The target was a response regulator transcription factor from Bacteroidota.

Target sequence: MTAQPKTVWVLDDHFLIAEAIGKILTDEVDYQYQAGFTQSAPLLEALRLQGAPDYLLLDINLNGEDGIALCKQLKKNWPALHIIMLTGLSQPAIIKNSLKNGASGFLLKNMQHAELIECLKQVGDGETYLHAPIEKVLLESSIPGKSGRSDFLPKLSRREKEVLDLIVKEYTTQEIADALFLSVNTVETHRASLLTKLGARNIAGLVRITLEKGLLDK

Starting nanobody: QVQLQESGGGLVQAGGSLRLSCAASGNIFIIQEMGWYRQAPGKERELVASIRSGGSTNYADSVKGRFTISRDNAKNTVYLQMNSLKPEDTAVYYCAALVLTRLREPGVVIRREDYWGQGTQVTVSS

Computed backbone of the complex, before any changes:
Amino acid sequence: MTAQPKTVWVLDDHFLIAEAIGKILTDEVDYQYQAGFTQSAPLLEALRLQGAPDYLLLDINLNGEDGIALCKQLKKNWPALHIIMLTGLSQPAIIKNSLKNGASGFLLKNMQHAELIECLKQVGDGETYLHAPIEKVLLESSIPGKSGRSDFLPKLSRREKEVLDLIVKEYTTQEIADALFLSVNTVETHRASLLTKLGARNIAGLVRITLEKGLLDK
Amino acid sequence: QVQLQESGGGLVQAGGSLRLSCAASGNIFIIQEMGWYRQAPGKERELVASIRSGGSTNYADSVKGRFTISRDNAKNTVYLQMNSLKPEDTAVYYCAALVLTRLREPGVVIRREDYWGQGTQVTVSS
């Protein structure tokens, strides 16, 4: 008779996240990946028919659904279920609201293998797990006078920071190229990289994110 | 669907050897564990040997030192080398796998499922 592993489900509208978690847990003897979902309805049906797993990794942003509200609903109906929130971005208010609504852990979606395993262990022991960058953001948000400046920054190259600064100052692509002694093609390459790294869909989004996170101290 | 195809069974004299193979095919994302169970007439099915994707193995006490399980991840195939066979090893041997499958159902993308082969007869004569 083998030991009973702890069971894990994933709900994230990006199927690659469900696959990545599956790969991480494949060699773990203490944890058994059972199901990956991209929508809440089939998750809820499985809960009613089969009962709850030991853990649910739950995306905060579920394609038009409120992951925090779902966390609250799930903890009300299945109090023993450990819910670990997954996020691509972290804001103190979102993190605090998730914990208030019953979340037992908080992970960035770029977590490494060891971070997931540490999270499952601590949460299983009855503790709350906060991925280190998230913990830092919460600690700093509780300091009086802090403006909410984000210390969780994507790594931008020196050139990417220079291009970003001029974009916020409303320079055209040609003006940026002239100012930095770059070709227009090179500037366009840096702009595409910035959109990707900061999760923006367009230049307006890029400017908004930069100002909201204080990436340039403007 | 996932299918498991066993081969390599047969009749052998006591003290002899056989090698069983089991190949998995289908909509496989990850095979977490593969192994062999056996069932003699009138008895319950019992674990013989299993191997996890990371290489760790588990053997029934009755076969330790005589049977070796191995796995070719590239071919989704598991092998059971059975040496020093005894009449008590006579049984139908079933391949089993714990598989994460990719699904095309709305809102469900991965599910862990158990699969079994049809079985291969191993007979050890005295």
């Amino acid at each position: 008779m083998t030991a009973q592993p702890k069971t894990v489900w994933v709900l994230d509208d990006h199927f690659l996240i469900a696959e990545a978690i599956g790969k991480i847990l494949t060699d773990e003897v203490d944890y058994q990946y059972q199901a990956g979902f991209t929508q809440s309805a089939p998750l809820l049906e499985a809960l009613r028919l089969q009962g709850a797993p030991d853990y649910l990794l739950l995306d905060i942003n579920l394609n038009g659904e409120d992951g925090i509200a779902l966390c609250k609903q799930l903890k009300k109906n299945w109090p023993a279920l450990h819910i670990i929130m997954l996020t691509g971005l972290s804001q103190p208010a979102i993190i605090k609201n998730s914990l208030k609504n019953g979340a037992s852990g908080f992970l960035l979606k770029n977590m490494q293998h060891a971070e997931l395993i540490e999270c499952l262990k601590q949460v299983g022991d009855g503790e709350t797990y906060l991925h280190a960058p998230i913990e830092k953001v919460l600690l700093e948000s509780s300091i009086p006078g802090k403006s909410g400046r984000s210390d969780f920054l994507p790594k931008l190259s020196r050139r990417e920071k220079e291009v970003l600064d001029l974009i916020v100052k409303e320079y055209t692509t040609q003006e940026i190229a002239d100012a930095l002694f770059l070709s227009v093609n090179t500037v366009e390459t840096h702009r595409a990289s910035l959109l990707t790294k900061l999760g923006a869909r367009n230049i307006a989004g890029l400017v908004r994110i930069t100002l909201e996170k204080g990436l340039l101290d403007k | 669907q996932v299918q498991l195809q066993e081969s390599g069974g047969g009749l052998v004299q006591a003290g002899g050897s056989l090698r069983l193979s089991c190949a998995a095919s289908g909509n496989i994302f990850i095979i977490q564990e593969m192994g062999w169970y056996r069932q003699a007439p009138g008895k319950e099915r019992e674990l013989v040997a299993s191997i996890r994707s990371g290489g760790s193995t588990n053997y029934a006490d009755s076969v330790k030192g005589r049977f070796t399980i191995s796995r070719d991840n590239a071919k989704n195939t598991v092998y059971l080398q059975m040496n020093s066979l005894k009449p008590e090893d006579t049984a139908v041997y079933y391949c089993a796998a714990l598989v994460l499958t990719r699904l095309r159902e709305p809102g469900v993308v991965i599910r862990r499922e158990d699969y079994w082969g049809q079985g291969t007869q191993v007979t050890v004569s005295s």

Every structure here, and every verdict on whether a change strengthened, weakened or preserved binding, was computed rather than measured.

The first step was R52N, in the binder's CDR2, with residues numbered sequentially along each chain. Arg52 hydrogen-bonded to the backbone of target Glu28 and rested against Val29. The variant's predicted affinity sank far below that of the starting design, our baseline. No reliable bound arrangement emerged. Asparagine may have been too short to reach that target loop.

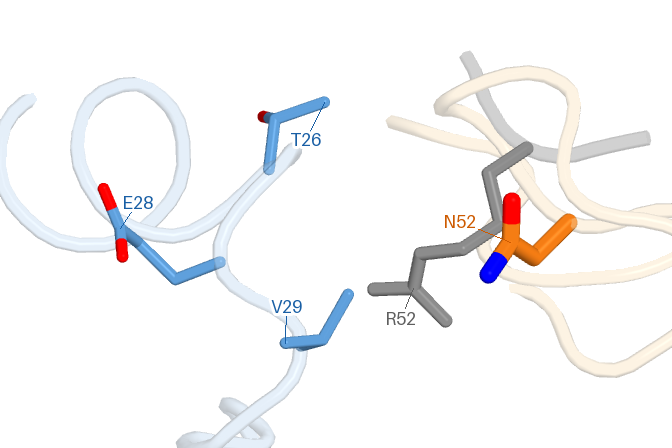
R52N beside target Thr26, Glu28 and Val29, with the old side chain gray, the new one orange and target residues blue. In every panel, a dashed line is a polar contact in that particular model; the description keeps to bonds found in a majority of the models.

The next step, G107Y, took us to CDR3, where Gly107 shared a backbone hydrogen bond with target Thr38. It was worth a look because it severely impaired predicted binding. The binder could no longer be placed with confidence, perhaps because a large ring did not fit where the two backbones met.

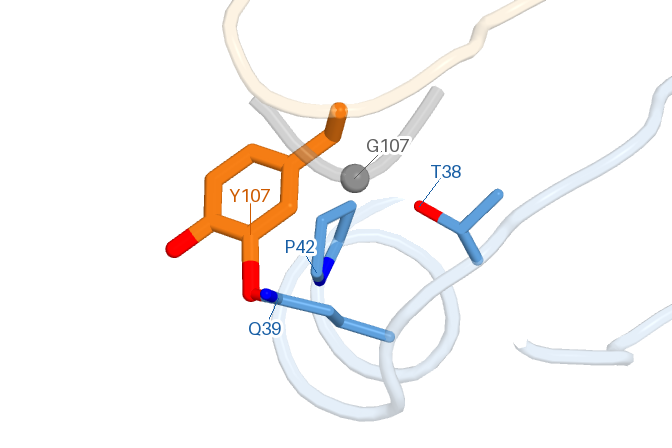
G107Y near target Thr38, Gln39 and Pro42.

Then G107D put a small acid in place of the same glycine, opposite target Thr38. This binder was expected to bind far less avidly than the baseline. Again there was no convincing complex. With two such different residues faring badly, the position probably needed glycine's tiny size or its backbone freedom.

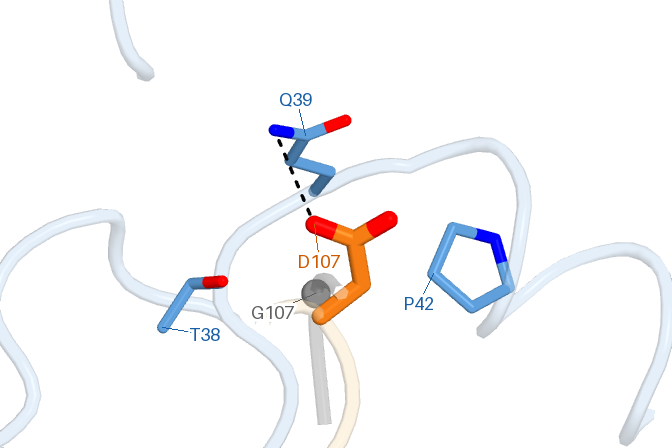
G107D near target Thr38, Gln39 and Pro42.

Further along CDR3 came I110L. Ile110 touched target Ala18, Glu19 and Tyr33, spanning a helix and a strand, and its backbone bonded to Gly36. The change seemed to hurt predicted binding, so the starting design remained the baseline. Leucine kept all those contacts except Ala18. As the two residues are equal in size, the likely difference was shape, with leucine branching further from the backbone.

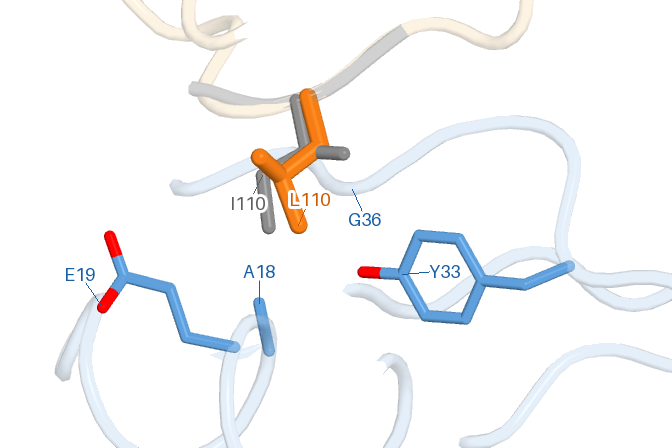
I110L among target Ala18, Glu19, Tyr33 and Gly36.

The following step was Q32E in CDR1, where the binder's Gln32 only grazed target Thr26 and Tyr33. Computed affinity rose above the baseline, and the change was carried forward. Glutamate brushed the same two residues just as lightly. It added a negative charge with little difference in shape, but the contacts did not explain the gain.

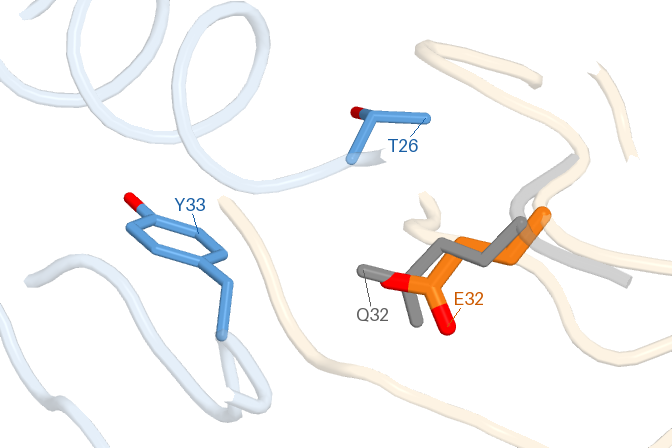
Q32E beside target Thr26 and Tyr33.

On that background came I110F. Ile110 now lay against target Glu19 and Tyr33, with its backbone still bonded to Gly36. This change deserved attention because it improved modelled binding, and it joined the baseline. Phenylalanine kept the backbone bond and lay along the target strand from Tyr33 through Gln34 and Ala35 to Gly36. Its broad ring probably covered surface left open by the small alanine and glycine.

The surroundings shifted too. Binder Phe29, Ile30 and Glu32 gained contacts with target Ala18, Gly22 and Thr26, respectively. The first two let go of target Lys23, and binder Arg102 lost its salt bridge to target Glu19.

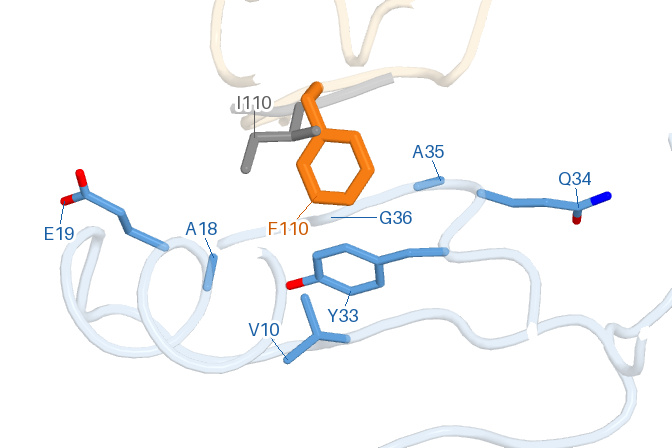
I110F with target Ala18, Glu19 and the strand from Tyr33 to Gly36.

Next, F110G removed the side chain that lay along target Tyr33 to Gly36. This binder was predicted to hold the target much less tightly than the baseline. Glycine kept only the backbone bond to Gly36, and although binder Arg102 regained its salt bridge, that apparently could not make up for the lost nonpolar packing.

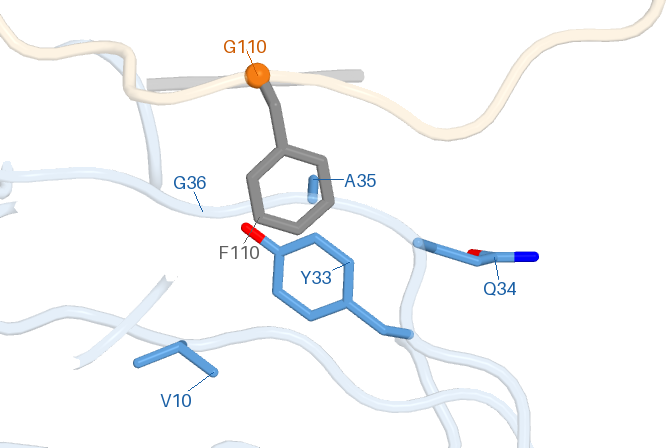
F110G with target Val10 and Tyr33 to Gly36.

Back in CDR2, R52E reversed the charge of Arg52, which in this baseline bonded to the backbone of target Thr26 and touched Val29. The change appeared to do great harm to predicted binding. No trustworthy complex was found. Glutamate cannot donate a hydrogen bond to a backbone carbonyl, and target Asp27 and Glu28 may have repelled it. Together with R52N, this suggested a need for reach and positive charge.

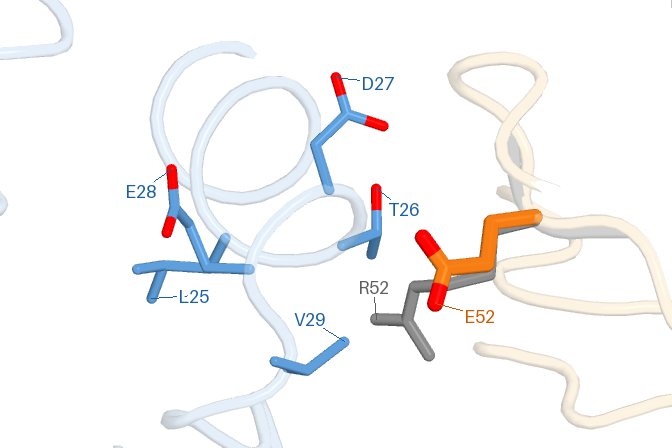
R52E, laid onto the earlier design's pose, beside target Leu25 to Val29.

The next step was R112N in CDR3. Arg112 leaned on target Gln32 and Gln34 and paired its backbone with that of Gln34. Predicted affinity fell far below the baseline. Asparagine kept both interactions with Gln34 and added a hydrogen bond to the backbone of target Tyr33, but it lost target Gln32. The long side chain's packing may have mattered more than the added bond.

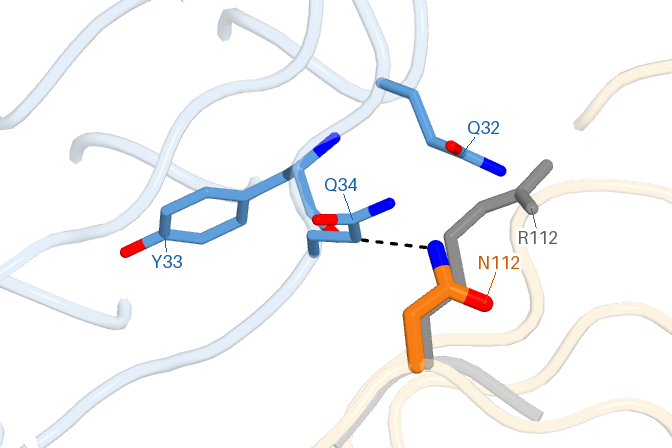
R112N against target Gln32, Tyr33 and Gln34.

Then F110P replaced the phenylalanine that covered the target strand and bonded to its Gly36. It was instructive because it sharply weakened computed binding. The binder had no well-defined position on the target. Proline lacks both the aromatic ring and a backbone amide hydrogen, so it probably disrupted packing and strand pairing together.

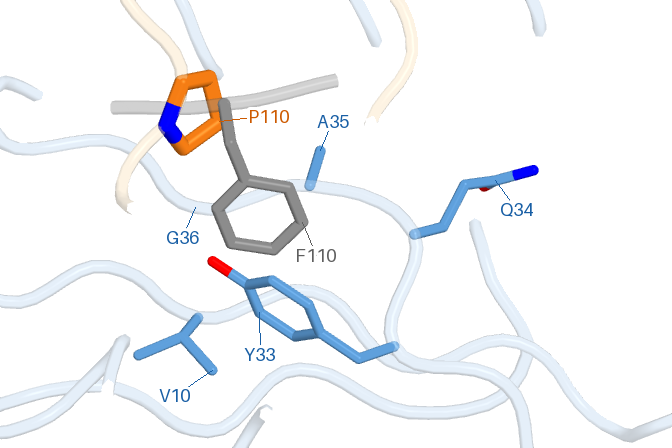
F110P with target Val10 and Tyr33 to Gly36.

With R112Y, an aromatic ring replaced the arginine lying across target Gln32 and Gln34. The binder was expected to bind far less avidly than the baseline. There was no dependable structure to inspect, but a rigid ring may have been unable to follow those glutamines as a flexible chain could.

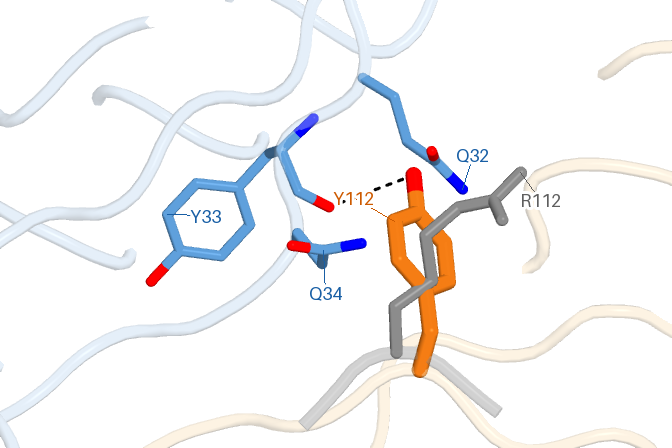
R112Y against target Gln32, Tyr33 and Gln34.

Another step, F110V, exchanged the ring along target Tyr33 to Gly36 for a small branched side chain. In the prediction, it seemed to hurt badly. Valine held the backbone bond but packed only against Tyr33, and the three CDR1 contacts that had arrived with phenylalanine disappeared. The salt bridge from binder Arg102 returned here too. Being hydrophobic was apparently not enough without the size to cover the strand.

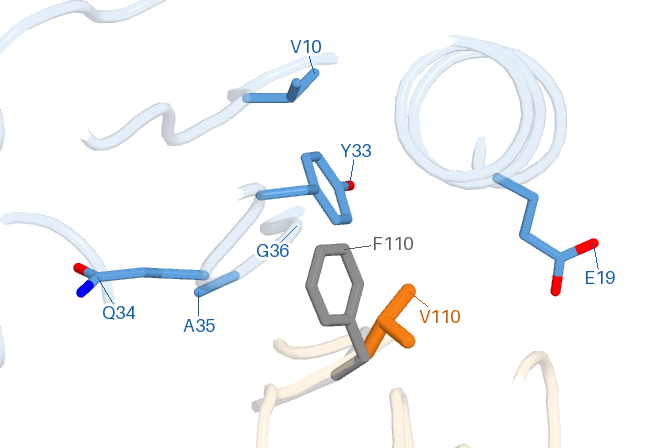
F110V with target Val10, Glu19 and Tyr33 to Gly36.

R112V then put valine where arginine had rested on target Gln32 and Gln34. Modelled affinity dropped far beneath the baseline, and the binding geometry became uncertain. Valine generally suits strands, so the loss more likely reflected its short reach or its lack of a polar, charged tip.

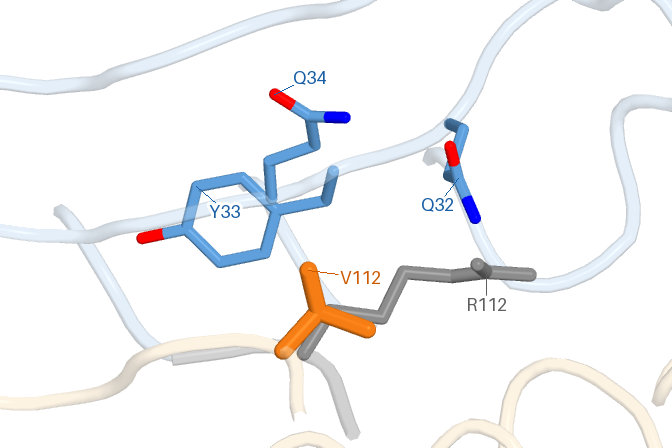
R112V against target Gln32, Tyr33 and Gln34.

At the same position, R112Q offered those two target glutamines a neutral amide. It merited a look because it impaired predicted binding, though less than the other replacements here. Glutamine kept arginine's contacts, touched target Tyr33, and added hydrogen bonds to target Gln32 and the Tyr33 backbone. Elsewhere, binder Ser53 lost its bond to target Asp27. A fairly long, flexible polar chain was probably the closest substitute, yet its extra bonds did not make up for arginine's length or charge. Arg112 stayed.

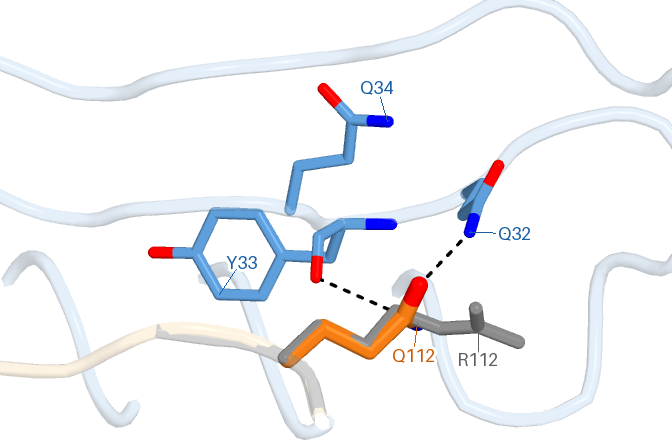
R112Q against target Gln32, Tyr33 and Gln34.

Next came V109I in CDR3. Val109 touched target Phe15, Gly36 and Phe37, and its backbone bonded to Gly36. This binder was expected to bind more avidly than the baseline, and it took the baseline's place. Isoleucine preserved all those contacts and also reached target Thr38. Its extra carbon probably filled a little more space while keeping the branching that suits a strand.

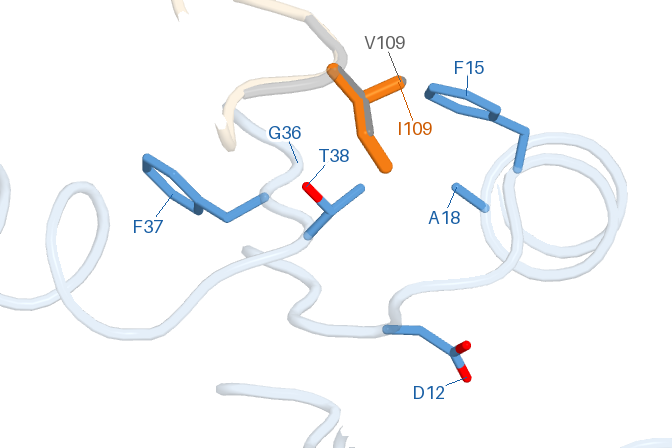
V109I among target Phe15, Gly36, Phe37 and Thr38.

The step after that, D114Q, removed a negative charge from CDR3 at Asp114, which had no lasting contact with the target. The change seemed to do essentially nothing to predicted binding, and it was not kept. Glutamine found no steady partner either, presumably because the position lay outside the interface.

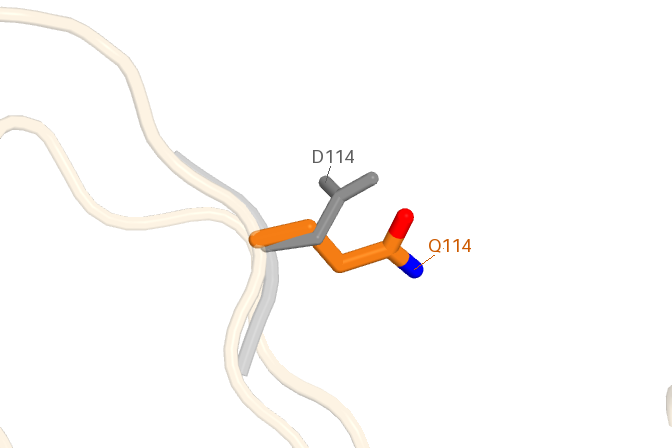
D114Q, with no target residue close enough to be drawn.

The best design overall therefore carried Q32E, I110F and V109I. It was predicted to bind far better than the starting nanobody, and its interface was modelled with confidence.

Final sequence: QVQLQESGGGLVQAGGSLRLSCAASGNIFIIEEMGWYRQAPGKERELVASIRSGGSTNYADSVKGRFTISRDNAKNTVYLQMNSLKPEDTAVYYCAALVLTRLREPGVIFRREDYWGQGTQVTVSS

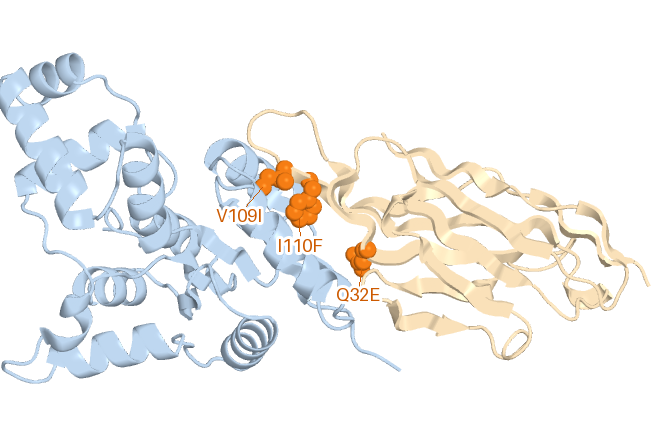
The whole final complex, with the target pale blue, the binder pale orange and the side chains that differ from the start as orange spheres.

So what did this target want from a binder? The predictions favored a CDR3 running alongside target Gln32 to Thr38, held by backbone hydrogen bonds from binder positions 107, 109, 110 and 112. They favored glycine at 107, isoleucine at 109 against target Phe15 and Phe37, a broad phenylalanine ring at 110 over the strand, and a long, flexible arginine at 112 across the target's glutamines. Outside CDR3, they preferred arginine at binder position 52, beside the acidic stretch of the target, and glutamate over glutamine at binder position 32, for reasons that remained unclear.

The things to avoid, by the same predictions, were a side chain at 107, a smaller residue or proline at 110, a shorter or aromatic residue at 112, and a short or acidic one at 52. Extra hydrogen bonds or a recovered salt bridge did not rescue designs that gave up Arg112 or Phe110.